# Reshaping a minibinder for an Activator of Hsp90 ATPase homologue domain

The binder covers a largely helical surface of its target, where small nonpolar side chains mingle with polar ones beside a strand near the start of the chain. That target is an Activator of Hsp90 ATPase homologue 1/2-like C-terminal domain-containing protein.

Target sequence: MTKLIVEDRIDRPVSEVFQAIVTPEGLSSFFTAEASAAMAPGKTVTWRFGHVDATFEVEIGEIETDRLISWTWHGRRVAIGLADVEGATRLTITEQPMAAGTEGAAEAVGQTQGWTYFVCALRAYLLHGMRHFGLSDAIRATVVA

Starting binder, 70 residues: MRPKLDYSKLTDEQVEAIIRVLQEYMTDYNYAKLIGDKKEADELESFMVDEFHKIVPNYSKEELKEIFFN

Predicted complex (target, then binder):
């Protein structure tokens, strides 16, 4: 089964991209409405998404400073890999494959769209200081799936 | 109500092709929309609609615009 993969290049250092994702201050500037704590290995954190009026617990997996961020939600593992490329960041988001069949196909398309919005929002925050632009149905699918 | 794809009528190959188009171009489209680059956003939307239509020709381009773009 094919993993869901979305990639981007962000002209900011890996340390800055890493901190934007793992800290409540960073993550709540482009993705969540609130995050209860910084991501740490084995910790469960609470994310609230005001756009879809949802709150849920997220189980943080492996964290490697400036290189790897992972968590489990919706029964699927998400991993964000970061690599330094000449002072910029290559970001790779993967999500554990959806189930086969019609419902899994719809989820795979929706999650892929959602990750394109996640990366867009992260890039806009880091490069332009833009905070919390509107979420689309695709980002909603990524969150609520 | 917006139209949706009927995934029960799509092959795995068609679904994978749709996902590849999204992976390749949708972030750039979203970014162009965000920063107000209307020309780039319109060009990317038109290109992606054409690619989706090749994959799922039973859907009109108008339907595909409504399915994938706001």
């Amino acid at each position: 089964m094919t993993k869901l993969i979305v990639e981007d290049r962000i002209d900011r250092p890996v340390s800055e991209v890493f901190q934007a994702i793992v800290t409540p201050e960073g993550l709540s500037s482009f993705f969540t409405a609130e995050a209860s704590a910084a991501m740490a290995p084995g910790k469960t954190v609470t994310w609230r998404f005001g756009h879809v009026d949802a709150t849920f617990e997220v189980e943080i997996g492996e964290i490697e400073t400036d290189r790897l961020i992972s968590w489990t939600w919706h029964g699927r593992r998400v991993a964000i890999g970061l690599a330094d490329v000449e002072g910029a960041t290559r970001l790779t988001i993967t999500e554990q494959p959806m189930a086969a069949g019609t419902e899994g196909a719809a989820e795979a398309v929706g999650q892929t769209q959602g990750w394109t919005y996640f990366v867009c929002a992260l890039r806009a925050y880091l490069l332009h200081g833009m905070r919390h632009f509107g979420l689309s149905d695709a980002i909603r699918a990524t969150v609520v799936a | 109500m917006r139209p949706k794809l009927d995934y029960s009528k799509l092959t795995d190959e068609q679904v994978e092709a749709i996902i590849r188009v999204l992976q390749e171009y949708m972030t750039d489209y979203n970014y162009a929309k965000l920063i107000g680059d209307k020309k780039e956003a319109d060009e990317l939307e038109s290109f992606m609609v054409d690619e989706f239509h090749k994959i799922v020709p039973n859907y009109s381009k108008e339907e595909l615009k409504e399915i994938f773009f706001n």

The binder's first helix supplies most of the contacts. All structures and effects on binding here are computed, and none has been tested by experiment. Each round makes changes to the working design, meaning the best binder so far.

## Round 1: Q23L and Y31S

In the first helix, Gln23 hydrogen-bonds to the backbone of target Ile5. Binder Tyr31 lies against target Cys120, Arg123, Ala124 and His128, hydrogen-bonding to the histidine. If built, would the Q23L and Y31S variant outbind the working design?

Probably not; it is predicted to fall far short. Leu23 touches target Thr112 and Ser31 hydrogen-bonds to target Arg123, which loses its salt bridge with binder Asp28. Removing the broad aromatic ring is a plausible cost, though either change could be responsible.

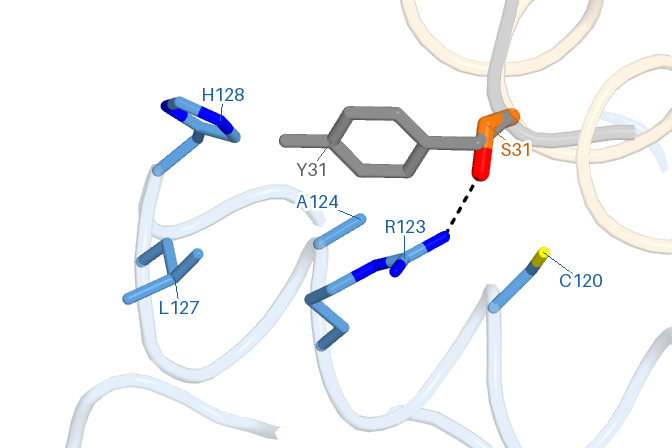
Y31S, with the old side chain gray, the new one orange, and target residues including Arg123 and His128 blue. Each close-up shows one of several predicted models, with close polar atoms joined by dashes; the discussion ignores those that don't recur across predictions.

## Round 2: Q23F and N30Y

Binder Gln23 contacts target Ile5, while binder Asn30 hydrogen-bonds to target Thr116 and rests against Tyr117 and Cys120. Is the pairing of Q23F and N30Y affinity-enhancing, affinity-reducing or neutral?

Strongly affinity-reducing, by prediction. The binder finds no dependable placement, perhaps because two new rings demand more room than this face allows.

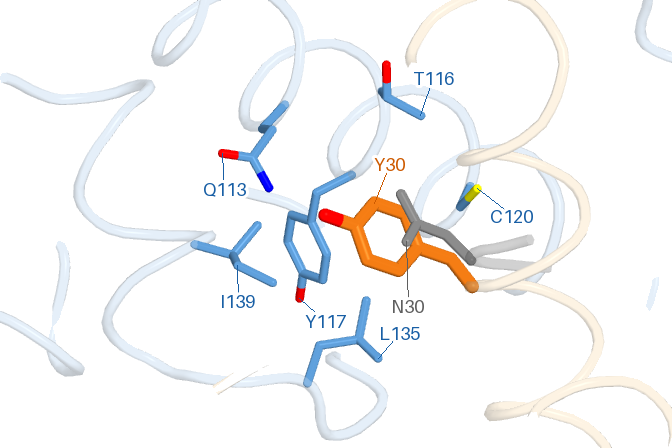
N30Y beside target Thr116, Tyr117 and Cys120.

## Round 3: Y7Q and Y31M

Tyr7, in the binder's opening loop, covers target Thr102, Ala105, Ala106 and Val109. Binder Tyr31 covers the patch from target Cys120 to His128. Should we worry about binding with Y7Q and Y31M?

Yes, it is predicted to worsen greatly, and the modelled arrangement becomes uncertain. The tyrosines may anchor opposite ends of the interface in a way that flexible side chains cannot.

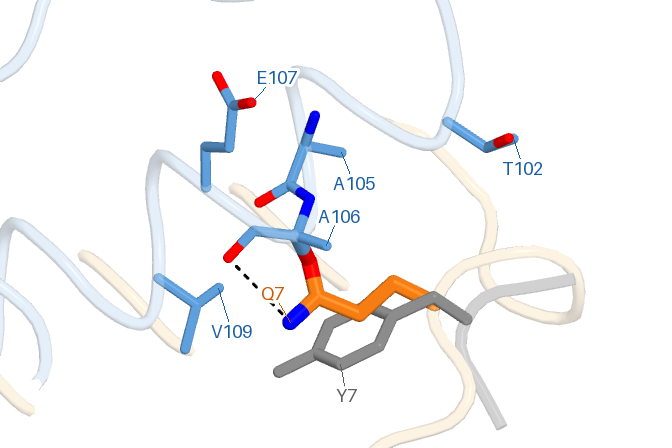
Y7Q with target Thr102, Ala105, Ala106 and Val109.

## Round 4: Q23W and N30L

These changes replace two binder amides, Gln23 at target Ile5 and Asn30 at target Thr116, Tyr117 and Cys120. Is binding gained or reduced?

Sharply reduced, the model suggests. Trp23 meets target Val6 and Glu7, and Leu30 meets target Thr116 and Cys120. The binder shifts, and its Leu34 leaves Cys120. The bulky tryptophan may push the helix out of position.

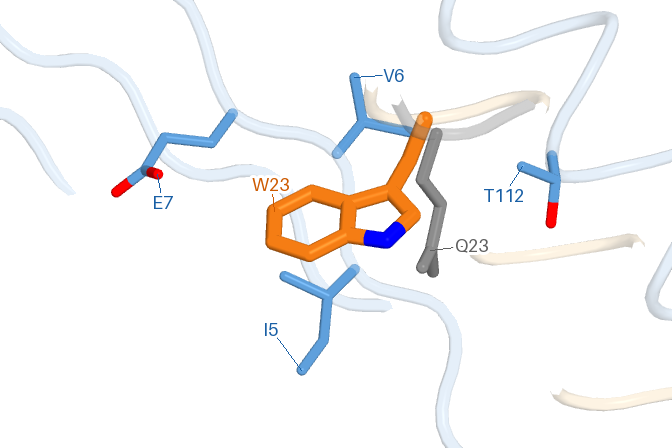
Q23W near target Ile5, Val6 and Glu7.

## Round 5: S8T and L34R

Binder Ser8, in the opening loop, only grazes target Thr102. Leu34, in the first helix, sits among target Cys120, Ala124, Met130 and Phe133. Do S8T and L34R favor or disfavor binding?

Neither, as computed, so the working design stays. Thr8 rests on target Thr102, while Arg34 touches target Met130 and hydrogen-bonds to the backbone of Arg131. These gains may offset the lost nonpolar contacts.

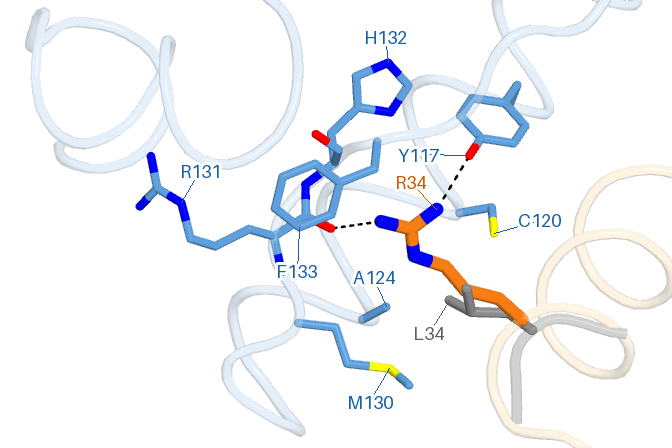
L34R among target Met130, Arg131 and Phe133.

## Round 6: I19K and N30L

Ile19, in the first helix, lies against target Ala108, Val109 and Thr112, and binder Asn30 hydrogen-bonds to target Thr116. Would a variant carrying I19K and N30L beat the working design at binding?

Most likely, yes: it is predicted to bind better and becomes the working design. Lys19 still touches target Val109 and hydrogen-bonds to the backbone and side chain of target Thr2. Leu30 fits against target Thr116, Tyr117 and Cys120, although binder Asp28 loses its salt bridge and binder Tyr31 some packing.

Lysine's long stem can cover nonpolar surface while its tip reaches polar partners, and leucine probably suits its mostly nonpolar patch. Neither change can be credited alone, but the presence of N30L here points to Q23W as the likelier problem in round 4.

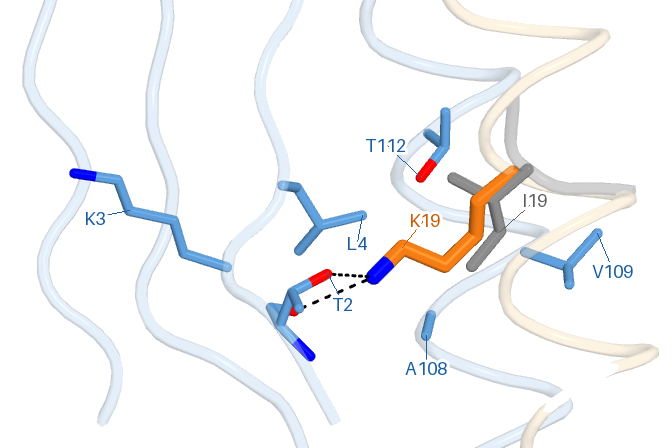
I19K with target Thr2, Ala108 and Val109.

## Round 7: S8H and F68L

Binder Ser8 now rests on target Thr102. Phe68, in the binder's third helix, hydrogen-bonds through its backbone to target Gln113. Do S8H and F68L count as enhancing, reducing or neutral for affinity?

Reducing, by a large predicted margin, with no reliable bound arrangement. Leucine could make the same backbone bond, so the contacts do not explain this. The phenylalanine ring might support the binder's own fold.

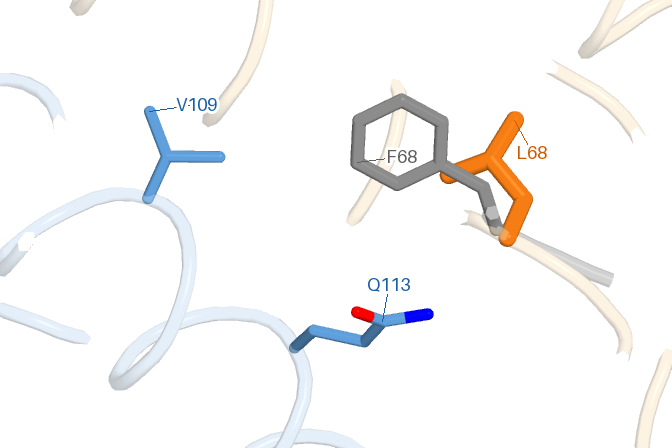
F68L near target Val109 and Gln113.

## Round 8: E16K and Q23L

Glu16, in the first helix, hydrogen-bonds to target Thr2, while binder Gln23 contacts target Ile5 and Thr112. Is there cause for concern about E16K and Q23L?

Yes, much weaker binding is expected, and the model cannot place the binder with confidence. Reversing the charge beside binder Lys19 may upset their shared hold on target Thr2, though Q23L could also contribute.

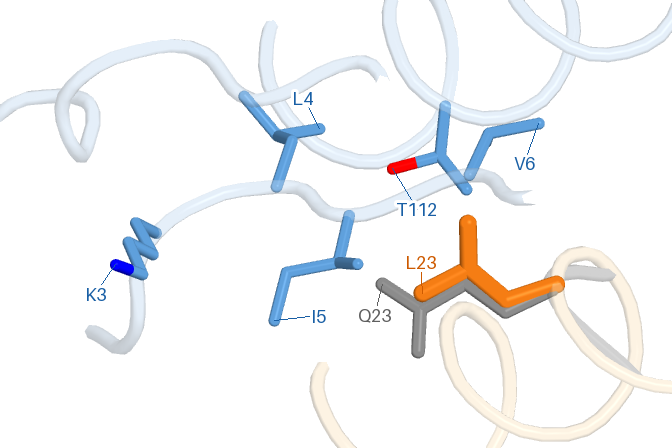
Q23L laid onto the earlier design's pose, near target Ile5, Val6 and Thr112.

## Round 9: S8D and L30Q

Binder Ser8 touches target Thr102, and binder Leu30 covers target Thr116, Tyr117 and Cys120. Does binding rise or fall with S8D and L30Q?

It falls steeply in the prediction. Asp8 gains a hydrogen bond to target Thr102, and Gln30 bonds to target Thr116 and the backbone of Tyr117, but binder Glu16 and Lys19 lose some contact with target Thr2. Burying a polar group means stripping away its water, a cost the new bonds may not repay.

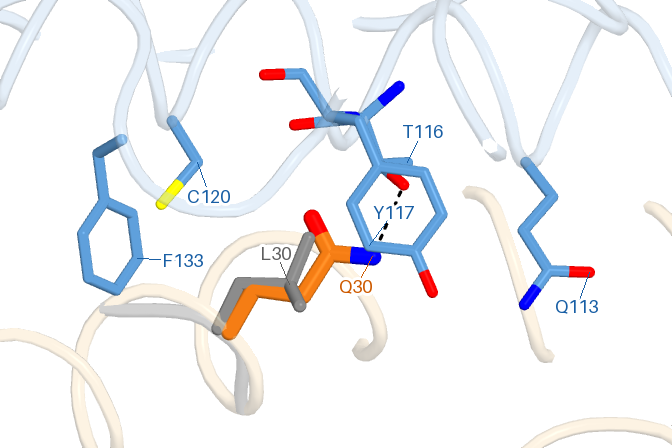
L30Q against target Thr116, Tyr117 and Cys120.

## Round 10: Y7W and Y31S

Binder Tyr7 still covers the patch from target Thr102 to Val109, while binder Tyr31 now leans on target Arg123. Do Y7W and Y31S work for or against binding?

Heavily against it, according to the model, which yields no trustworthy placement. Tryptophan may fit poorly where tyrosine sat, or serine may leave too much surface uncovered, as suspected in round 1.

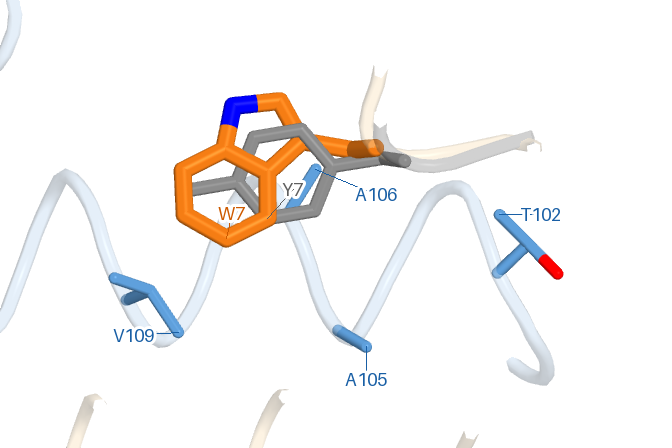
Y7W beside target Thr102, Ala105, Ala106 and Val109.

## Round 11: Q23A and D42N

Binder Gln23 bonds to the backbone of target Ile5 and touches Thr112. Asp42, in the binder's second helix, has no lasting target contact. Once made, would the Q23A and D42N variant bind better than the working design?

Probably so: predicted binding improves, and both changes are carried forward. Ala23 only brushes target Ile5, Val6, Thr112 and Thr116, and binder Asn42 makes no steady contact. Binder Thr27 gains contact with target Cys120, and binder Asp28 regains its salt bridge with target Arg123, despite nearing the like-charged target Asp8.

A small residue at position 23 may let the helix settle, which fits the poor showing of variants with leucine, phenylalanine or tryptophan there. A contribution from D42N cannot be excluded.

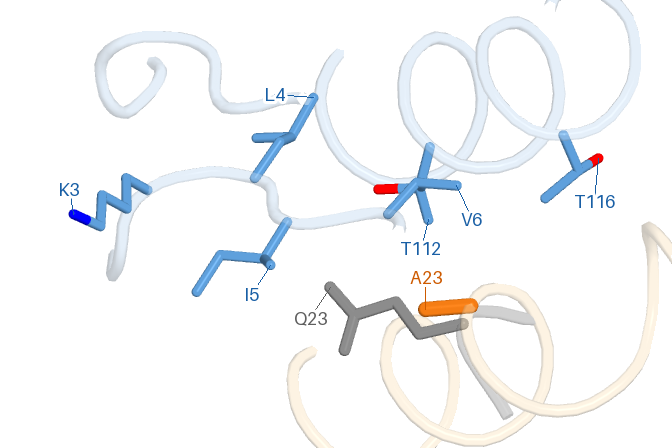
Q23A among target Ile5, Val6, Thr112 and Thr116.

## Round 12: D12T and L34W

Asp12, early in the first helix, skims target Met1. Binder Leu34 contacts target Ala124, Met130 and Phe133. Would you class D12T with L34W as raising, lowering or preserving affinity?

Lowering it greatly, as modelled. Binder Thr12 has no steady partner, while Trp34 keeps leucine's partners and adds target His128. Binder Lys19 switches its backbone bond from target Thr2 to Lys3. These contacts offer no clear explanation, although the large ring may crowd the site.

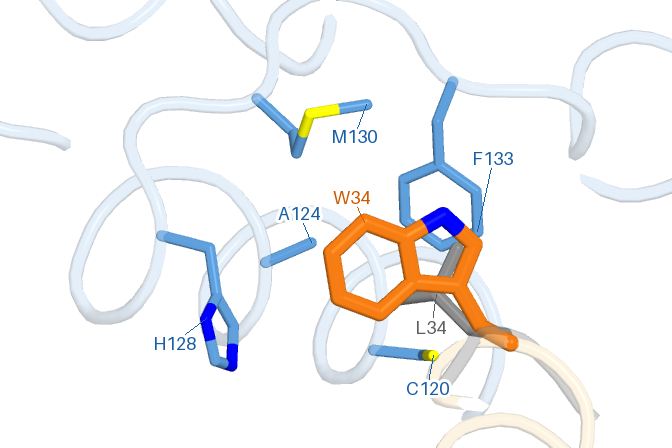
L34W with target Ala124, His128, Met130 and Phe133.

## Round 13: I35L and S60T

Ile35, late in the first helix, hardly reaches target His128, and Ser60, in a binder loop, has no consistent target contact. Need we worry about I35L and S60T?

No, predicted binding is about the same, and neither change is kept. Leu35 rests on target His128 and binder Lys19 meets target Leu4, while binder Thr60 remains without a partner. The added contacts seem too peripheral to matter.

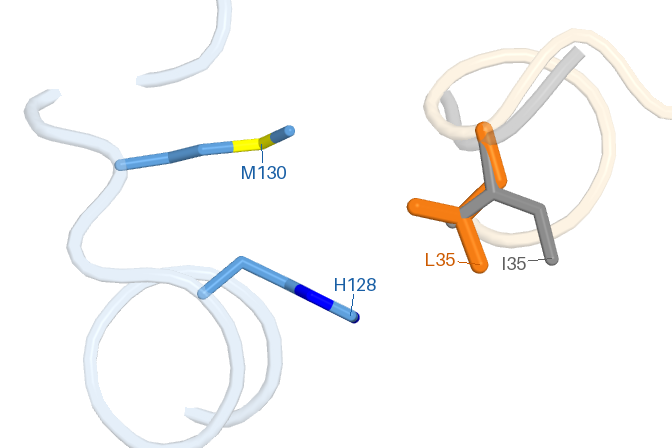
I35L near target His128 and Met130.

## Round 14: T27D and I35H

Thr27, in the first helix, hydrogen-bonds to the backbone of target Thr116 and nestles against Val119 and Cys120. Binder Ile35 grazes target His128. Is binding gained or lost with T27D and I35H?

Much is lost in the prediction, and the binder's position becomes uncertain. A charge at the snug, central position 27 seems a likelier cause than histidine at the rim.

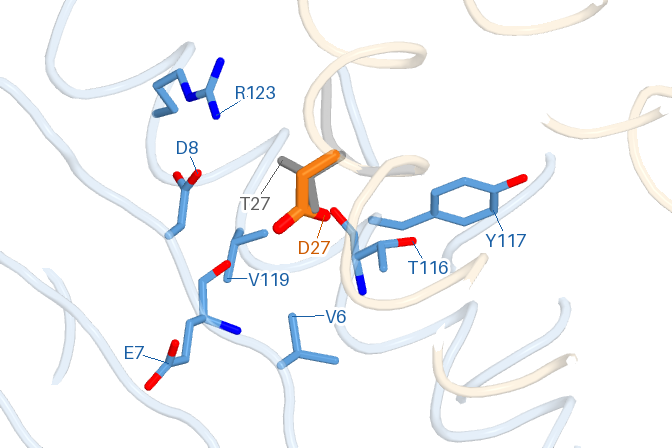
T27D laid onto the earlier design's pose, with target Asp8, Thr116, Val119 and Arg123.

## Round 15: S8E and I35L

Binder Ser8 and Ile35 make only glancing contact with target Thr102 and His128, respectively. Do S8E and I35L help or hinder binding?

They are expected to do neither, so the working design stands. Binder Glu8 and Leu35 both touch those partners more fully, again suggesting that extra contact at the edges adds little.

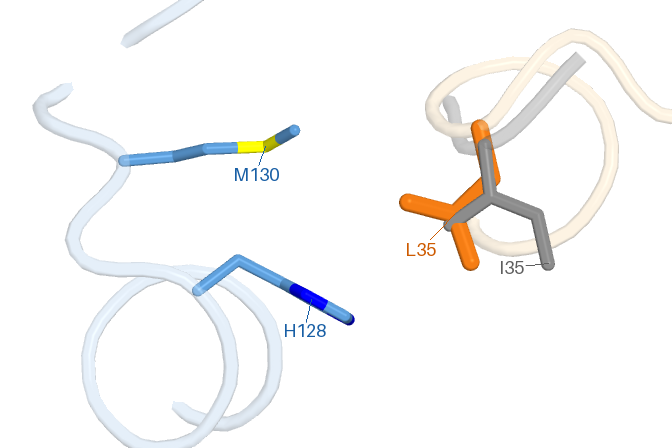
I35L alongside target His128 and Met130.

## Round 16: Y7D and T27M

Binder Tyr7 lies across target Thr102, Ala105, Ala106 and Val109, and binder Thr27 meets target Thr116, Val119 and Cys120. If built, would the Y7D and T27M variant outdo the working design?

Probably not; its predicted binding is far weaker, with no convincing bound arrangement. Aspartate cannot cover surface as a ring does, and methionine may be too long for threonine's place. Either could account for the loss.

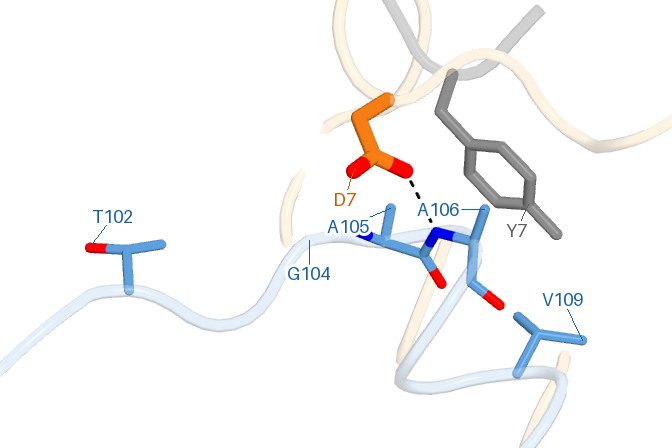
Y7D near target Thr102, Ala105, Ala106 and Val109.

## The resulting design: I19K, Q23A, N30L and D42N

The best design comes from round 11. It is predicted to bind far better than the starting binder, and its interface is modelled with confidence.

Final sequence: MRPKLDYSKLTDEQVEAIKRVLAEYMTDYLYAKLIGDKKEANELESFMVDEFHKIVPNYSKEELKEIFFN

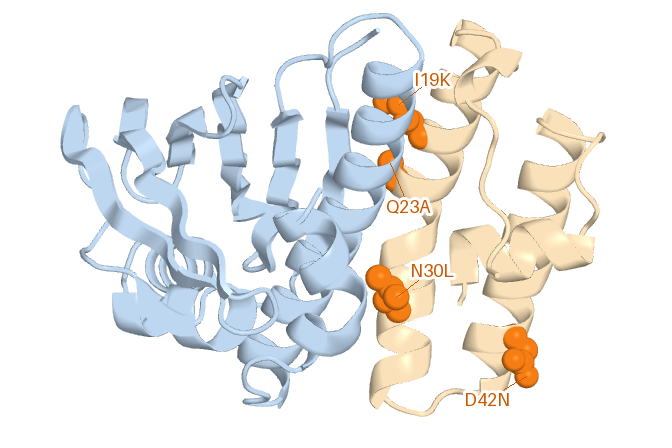
The whole final complex, with the target pale blue, the binder pale orange, and the side chains changed by I19K, Q23A, N30L and D42N as orange spheres.

## What this target wants from a binder

Because the changes come in pairs, preferences at single positions are inferences. The predictions favor a tyrosine at each end of the interface: binder Tyr7 over target Ala105 and Val109, and binder Tyr31 against target Arg123 and His128. Between them, they favor binder Glu16 and Lys19 as polar partners for target Thr2, a small residue at position 23, a compact, uncharged threonine at 27, and a nonpolar leucine at 30. Binder Leu34 and Phe68 are worth retaining, although arginine at 34 appears tolerable.

The predictions argue against replacing either tyrosine, adding bulk at binder positions 23 or 27, placing a charge at 27, or reversing the charge at 16. They also disfavor a polar side chain at 30 and tryptophan at 34. Extra contact at edge positions 8 and 35 brings little predicted benefit, so the fit along the middle of the first helix deserves the most attention.